User: The target is multifunctional methyltransferase subunit TRM112-like protein, from Protostomia.

Target sequence: MKLLTHNFLSSRFLKNVTTGYPLKLTIEEKNVVEAEIDVNFLKNVMVKIDYAVLYEAAKSVGEDENLPSPNAIVDIDSLNEQQLKQLHRVLVCLDVVIGSLECPETGRIFPIRDGIPNLLVNEDEVS

Starting minibinder: DKEKSELQQRLARLFDKSPYDYEDEEIEEEEEIVQEIIKKRKGKSVKFKNPGDFIFKVVDLIKEN

Predicted starting complex, target first:
């Protein structure tokens, strides 16, 4: 699972859940898969995400070194080389291979296996 | 609702391979499914310029719910 994916996931589909966001991420295994930097992709991503949630997720997996601070608006064109590389790493290269996502309201746990979270639920669990 | 759970599951699988890793045939299949969802909600299809554009349209669908 990418941290980009984590940023867009919620448990709002569950009964008695109002926001279900962000999901609590627990990691058991991570991997880094190299990819070329695409500045236009990063710019598009930054428009779509909650960056504060991304920063905290990266911090929770030990990947916040050189990551731009969430206290200000992140402008891709203003980043130094180290900041740009770390942002790319966290959004594109980092993969949570084994772990879990937890609903912050109900504690419902969704397992991550082989880099894929299982968000499928029974009919009695949905609103 | 269950549709929302299933849509997020599709998003999770799409991002697992990254926008750069999809073969054209895999993208066509997922695009057809997403186009069917868009057509149900908006009454028309949308064009995707590239795999990255498609993935962000899936994100937009999730945010609308």
């Amino acid at each position: 699972m990418k941290l980009l994916t984590h940023n867009f996931l919620s448990s709002r589909f569950l009964k008695n859940v109002t926001t279900g966001y962000p999901l609590k991420l627990t990691i058991e295994e991570k991997n880094v898969v190299e990819a070329e930097i695409d500045v236009n992709f990063l710019k598009n991503v930054m428009v779509k995400i909650d960056y504060a949630v991304l920063y905290e997720a990266a911090k929770s997996v030990g990947e916040d070194e050189n990551l731009p601070s969430p206290n200000a608006i992140v402008d891709i064109d203003s980043l130094n080389e180290q900041q740009l590389k770390q942002l790319h790493r966290v959004l594109v290269c980092l993969d949570v291979v084994i772990g879990s996502l937890e609903c912050p309201e109900t504690g419902r746990i969704f397992p991550i296996r082989d880099g894929i979270p299982n968000l499928l639920v029974n009919e009695d669990e949905v609103s | 609702d269950k549709e929302k759970s299933e849509l997020q599951q599709r998003l999770a699988r799409l991002f697992d391979k990254s926008p750069y890793d999809y073969e054209d045939e895999e993208i066509e299949e997922e695009e057809e499914i997403v186009q069917e969802i868009i057509k149900k909600r908006k009454g028309k299809s949308v064009k995707f310029k590239n795999p990255g554009d498609f993935i962000f349209k899936v994100v937009d669908l999730i945010k609308e719910n």

Expert: All structures and outcomes here are computed predictions, not measurements.

User: Estimate whether Q8K+A12R+R13L improves, impairs or maintains binding. Binder Q8 touches target L9, F13 and the S10 backbone, A12 meets target P117, and R13 grazes target I116.

Expert: It likely impairs binding. No reliable pose emerges, so the cause is unclear.

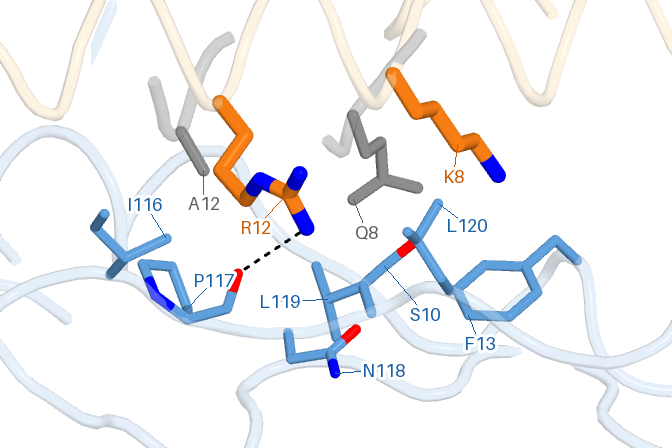
Q8K+A12R near target S10, F13 and P117, with old side chains gray, new ones orange and target residues blue. Only one of the repeated predictions is pictured each time, with dashes for its possible hydrogen bonds; a bond that most other predictions lack is treated as absent in the text.

User: Does A12L+N65A strengthen binding? Binder A12 rests on target P117, and N65's backbone hydrogen-bonds to target R12.

Expert: No, predicted binding stays about the same. Leucine adds target T5 and L9, but the R12 bond disappears, so gains and losses may cancel. Neither mutation is kept.

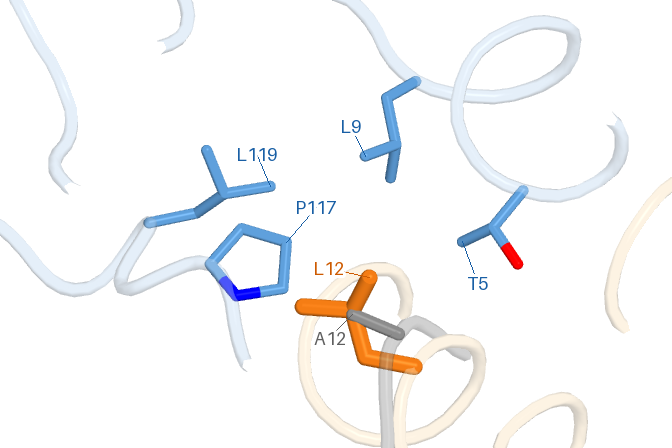
A12L beside target T5, L9 and P117.

User: Does Q9H+A12L+V59L show enhanced affinity? Binder Q9 hydrogen-bonds to the target backbone at P117 and L119, while A12 and V59 touch target P117 and F8 respectively.

Expert: No, predicted affinity is diminished. The pose is too uncertain to blame any one mutation.

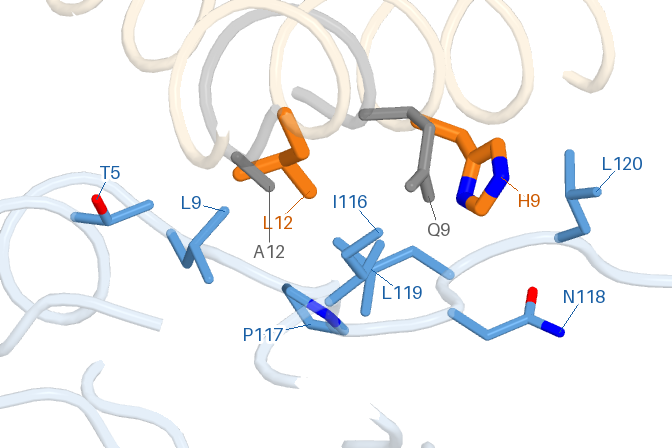
Q9H+A12L near target P117, L119 and L120.

User: Would D1G+S5Q outcompete the starting design? Binder D1 skims the target's C-terminus, and S5 touches target F13 and hydrogen-bonds to the L119 backbone.

Expert: Plausibly not; the predictions look evenly matched, so the start stays. Glutamine adds target L120 but otherwise seems to do serine's job.

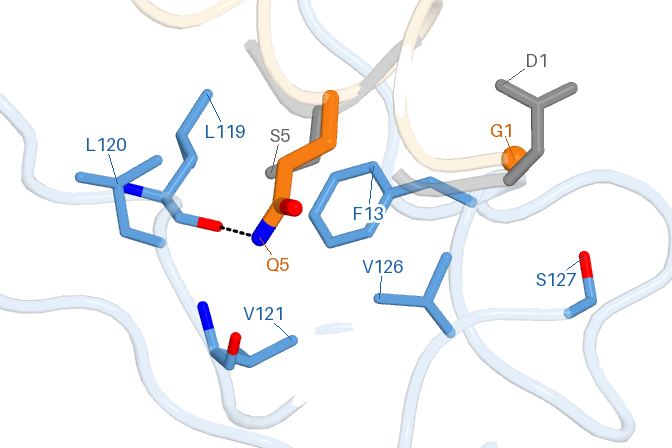
D1G+S5Q near target F13, L119 and V126.

User: Estimate the effect of D1E, where the aspartate only brushes target F13, V126 and S127.

Expert: It is predicted to maintain binding, though without a dependable pose to interpret. It is not kept.

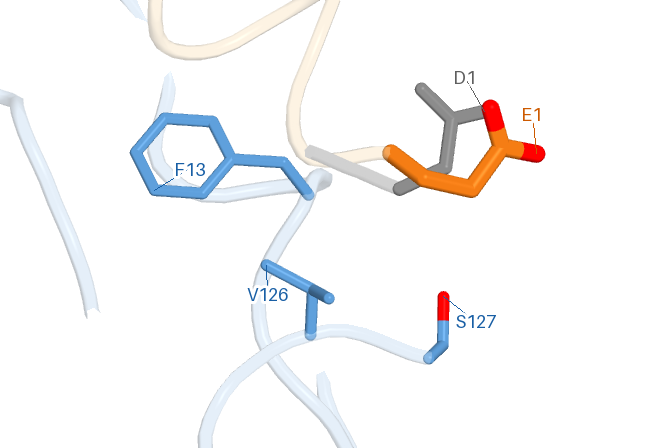
D1E near target F13, V126 and S127.

User: Does G52Y strengthen binding? This glycine in the binder's third helix has no stable target contact.

Expert: Yes, predicted binding strengthens, and G52Y carries forward. Tyrosine reaches target F41, probably covering aromatic surface that glycine cannot.

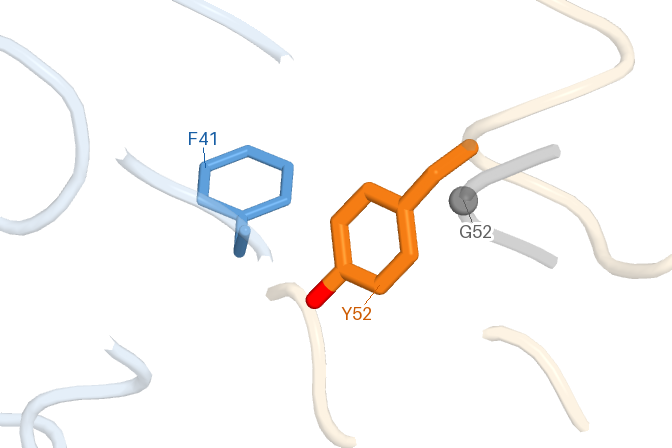
G52Y beside target F41.

User: Does S5L+A12I+V59I enhance affinity over the best design so far? Binder S5 meets target F13 and the L119 backbone, A12 meets target P117, and V59 target F8.

Expert: Yes, predicted affinity is enhanced, and all three are kept. In a shifted pose, binder L5 lies against target F13 and L119, I12 against target L9, P117 and L119, and I59 against target F8 and K48. Together, the larger nonpolar side chains seem to outweigh the hydrogen bonds lost at binder positions 5 and 9.

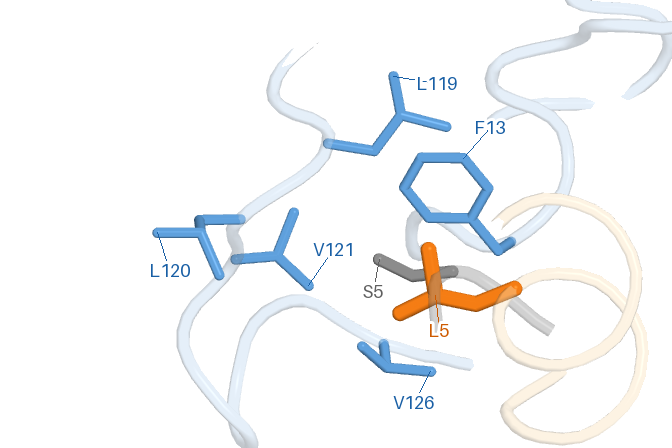
S5L beside target F13 and L119.

User: Would Q8H outcompete that design? Binder Q8, in the first helix, touches target L9 and hydrogen-bonds to the S10 backbone.

Expert: No, it is expected to lose. Histidine retains those contacts and adds target F13 and another bond to S10, so the contacts don't explain the decline.

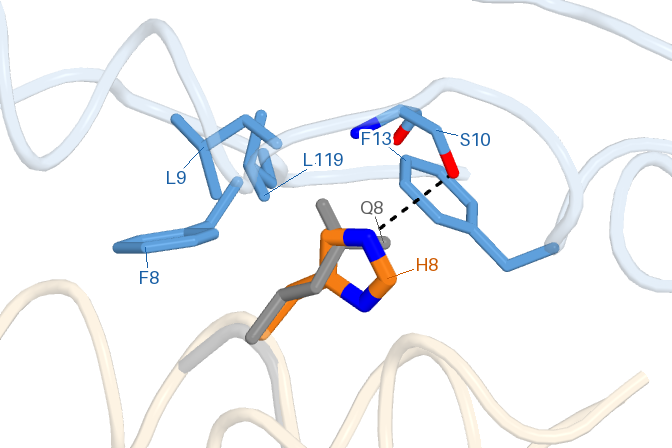
Q8H near target L9, S10 and F13.

User: Does L5Q render the binder less effective? The leucine sits against target F13 and L119.

Expert: Yes, far less effective in the prediction. Glutamine touches target F13 and L120 and bonds to the V121 backbone, but gives up L119. This hydrophobic patch apparently prefers leucine, which fits glutamine's earlier tie with polar serine.

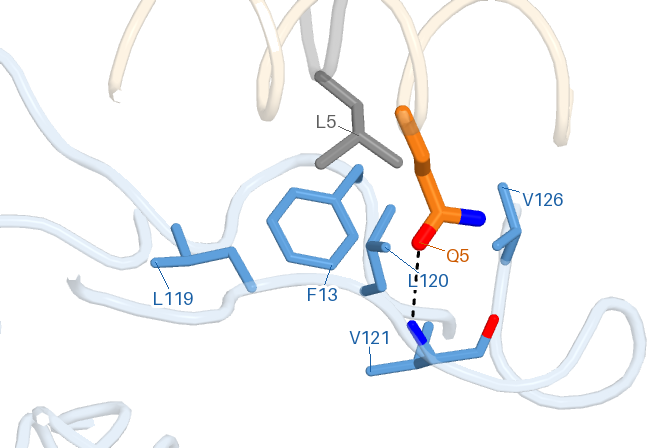
L5Q among target F13, L119, L120 and V121.

User: Estimate how I59E affects binding. This third-helix isoleucine contacts target F8 and K48.

Expert: It likely impairs binding severely, leaving no trustworthy pose. A charge against target F8 may cost more than pairing with K48 could repay.

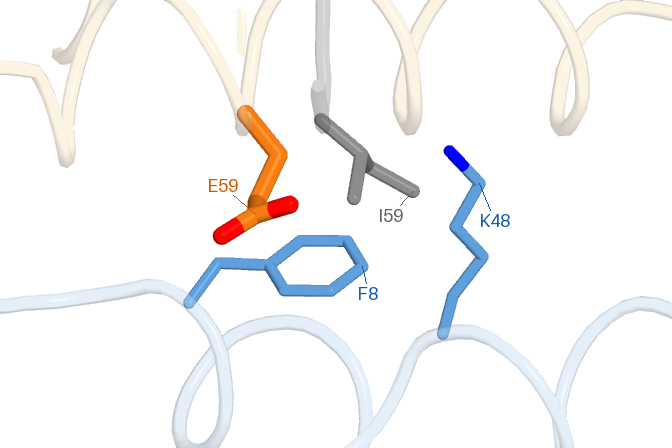
I59E near target F8 and K48.

User: Does L11A strengthen binding? This first-helix leucine leans on target F8.

Expert: No, predicted binding gets weaker. Alanine loses the contact, presumably being too short to reach the ring.

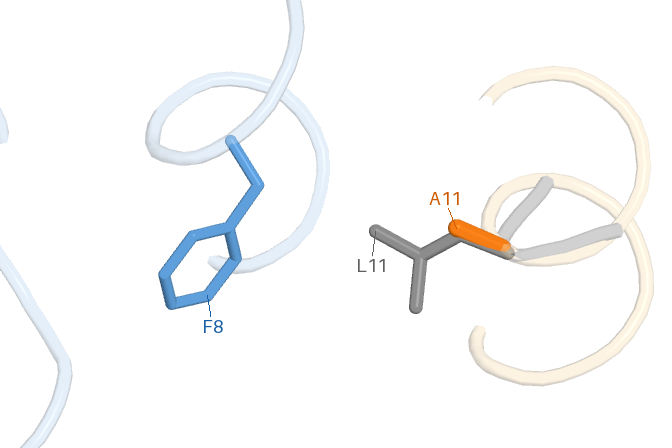
L11A beside target F8.

User: Does Y20Q+Y22K show enhanced affinity? In the binder's loop, Y20 grazes target D38 and Y22 has no lasting contact.

Expert: Yes, modelled affinity is enhanced, and both carry forward. Binder Q20 hydrogen-bonds to the target's E36 backbone, while K22 stays unengaged. That bond may help, but neither mutation is tested alone.

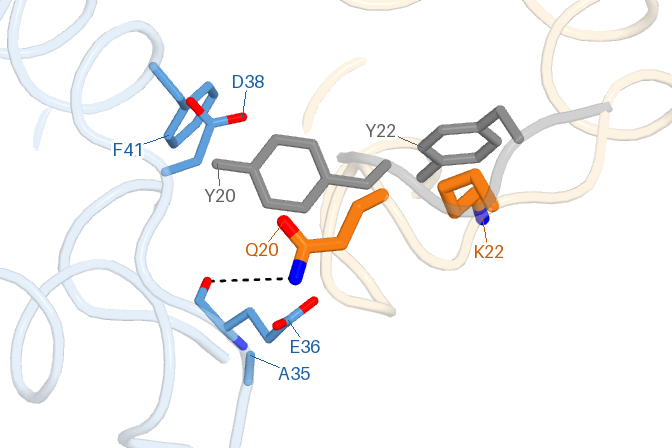
Y20Q+Y22K with target E36, D38 and F41.

User: Would I55L outcompete the best design so far? This third-helix isoleucine makes no consistent target contact.

Expert: No, it is predicted to lose badly. Leucine reaches target F41 while binder P19 loses its contact there, suggesting that it crowds the loop or disturbs the binder's own packing.

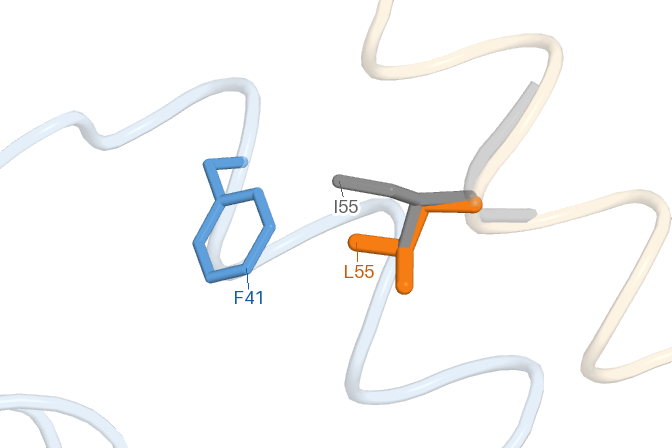
I55L beside target F41.

User: Does Q8E+P19R+K63R make the binder less effective? Binder Q8 meets target L9 and S10, P19 rests on target F41, and K63 bonds to the target's K48 backbone.

Expert: Yes, predicted binding is far poorer. The pose moves, binder E8 loses the bond to target S10, and R19 leaves target F41, though R63 keeps its bond. Either loss could contribute, as could the broken salt bridge between binder K2 and target E123.

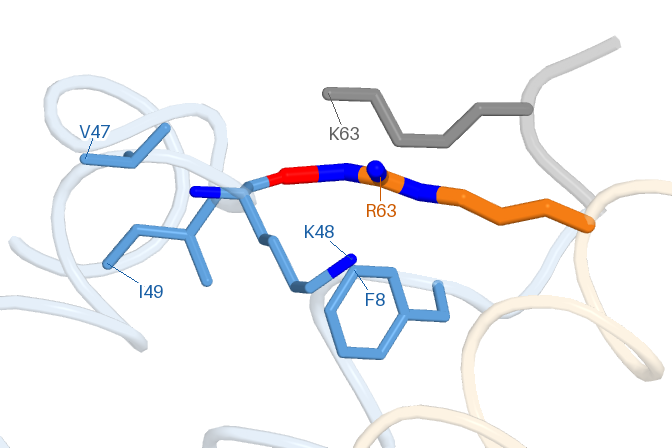
K63R near target F8 and K48.

User: Estimate what F56N does to binding. This third-helix ring nestles among target F41, N44, V45 and K48.

Expert: It likely impairs binding greatly. Asparagine retains only target K48, and is probably too small and polar to cover this patch.

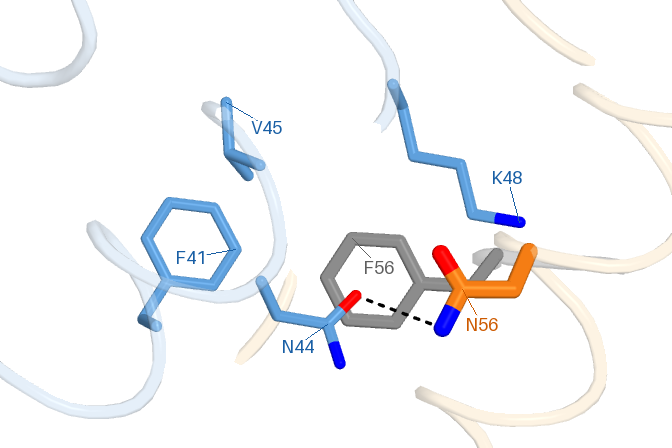
F56N among target F41, N44, V45 and K48.

User: Does F15L strengthen binding? This phenylalanine ends the binder's first helix and touches target L4 and T5.

Expert: Yes, computed binding strengthens, and F15L is kept. Leucine touches the same residues; it may fit more comfortably, but the contacts don't show why.

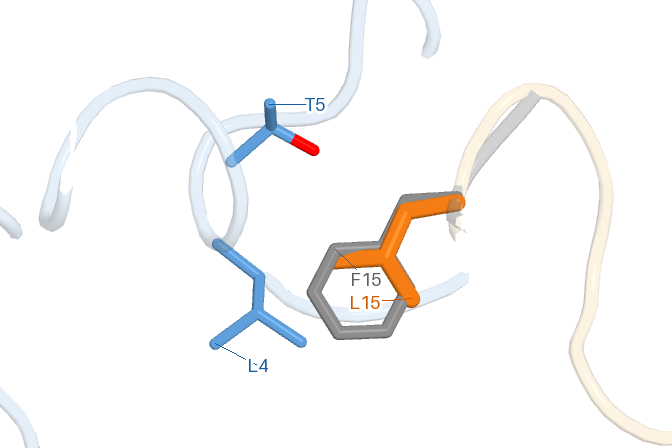
F15L beside target L4 and T5.

User: Does L14V enhance affinity over that design? This first-helix leucine has no regular target partner.

Expert: No, expected affinity is diminished. Valine has no partner either, and its lower tendency to form helices may be the cost.

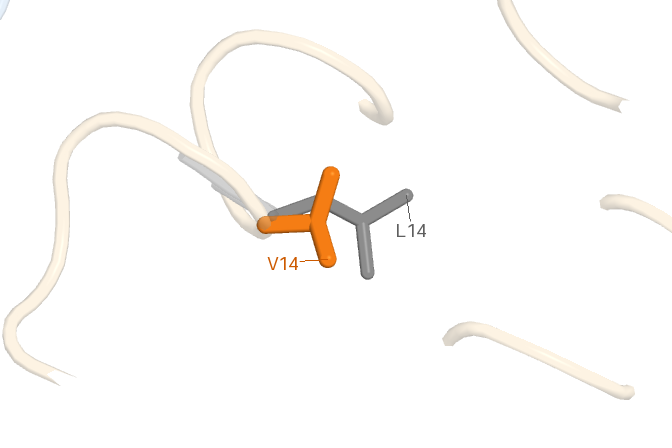
L14V, with no target residue close enough to draw.

User: Would Q8K+I38L+F56N outcompete the best design so far? Binder Q8 meets target L9, S10 and F13, I38 has no stable contact, and F56 covers target F41, N44, V45 and K48.

Expert: No, it is predicted to lose heavily. Binder K8 keeps only the bond to target S10, L38 stays unengaged, and N56 bonds to target N44 but leaves F41 and V45. Given its earlier result, F56N could account for much of this.

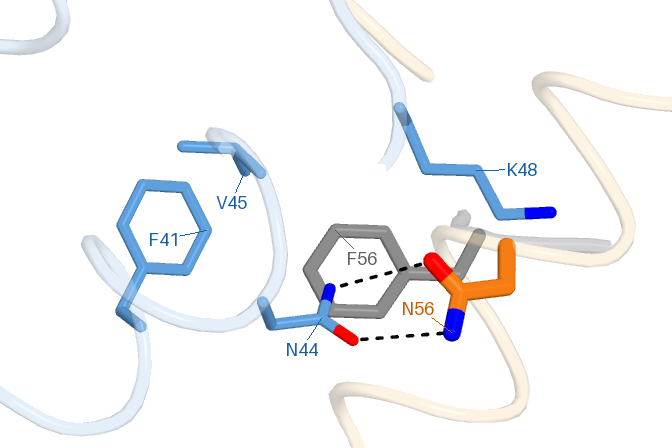
F56N facing target F41, N44, V45 and K48.

User: Does E23D render the binder less effective? This loop glutamate has no persistent target contact.

Expert: Yes, it is modelled as far less effective. Aspartate also stays off the target, while binder D16 gains contacts with target M1, K2 and T5. The contacts don't explain the drop.

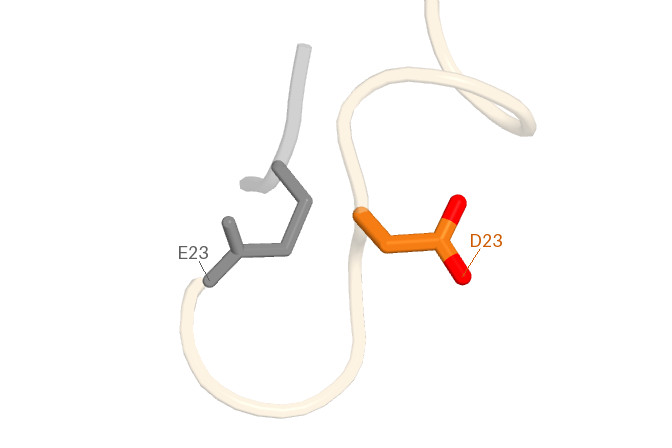
E23D, with the old binder overlaid on the new pose and no target residue close enough to draw.

User: Which design is best overall?

Expert: The one carrying S5L+A12I+F15L+Y20Q+Y22K+G52Y+V59I, which is predicted to bind far better than the start and has a confidently modelled interface.

Final sequence: DKEKLELQQRLIRLLDKSPQDKEDEEIEEEEEIVQEIIKKRKGKSVKFKNPYDFIFKVIDLIKEN

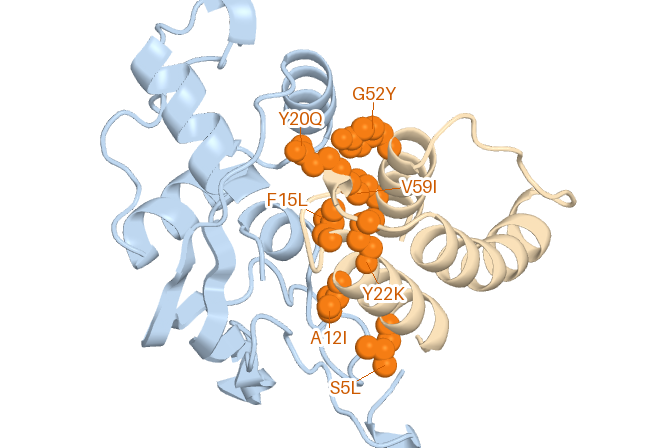
The final complex, with the target pale blue, the binder pale orange and mutated side chains as orange spheres.

User: What does this target want from a binder?

Expert: The predictions favor nonpolar cover around target F8, F13 and F41. On the binder's first helix, that means leucine at 5 for target F13 and L119, at 11 for target F8, and at 15 for target L4 and T5. On the third helix, it means aromatic Y52 and F56 around target F41. Binder I12, I59, Q20 and K22 belong to favorable combinations, with their individual shares unresolved.

Polar contacts complete the modelled interface: binder Q8 and K63 bond to the target backbone at S10 and K48, and binder K2 and D60 form salt bridges with target E123 and K48.

The predictions disfavor polar replacements at binder 5, 56 and 59, alanine at 11 and histidine at 8. They also disfavor the seemingly mild L14V, E23D and I55L, at positions with no steady target contact beforehand. Extra hydrogen bonds do not appear to make up for lost hydrophobic packing.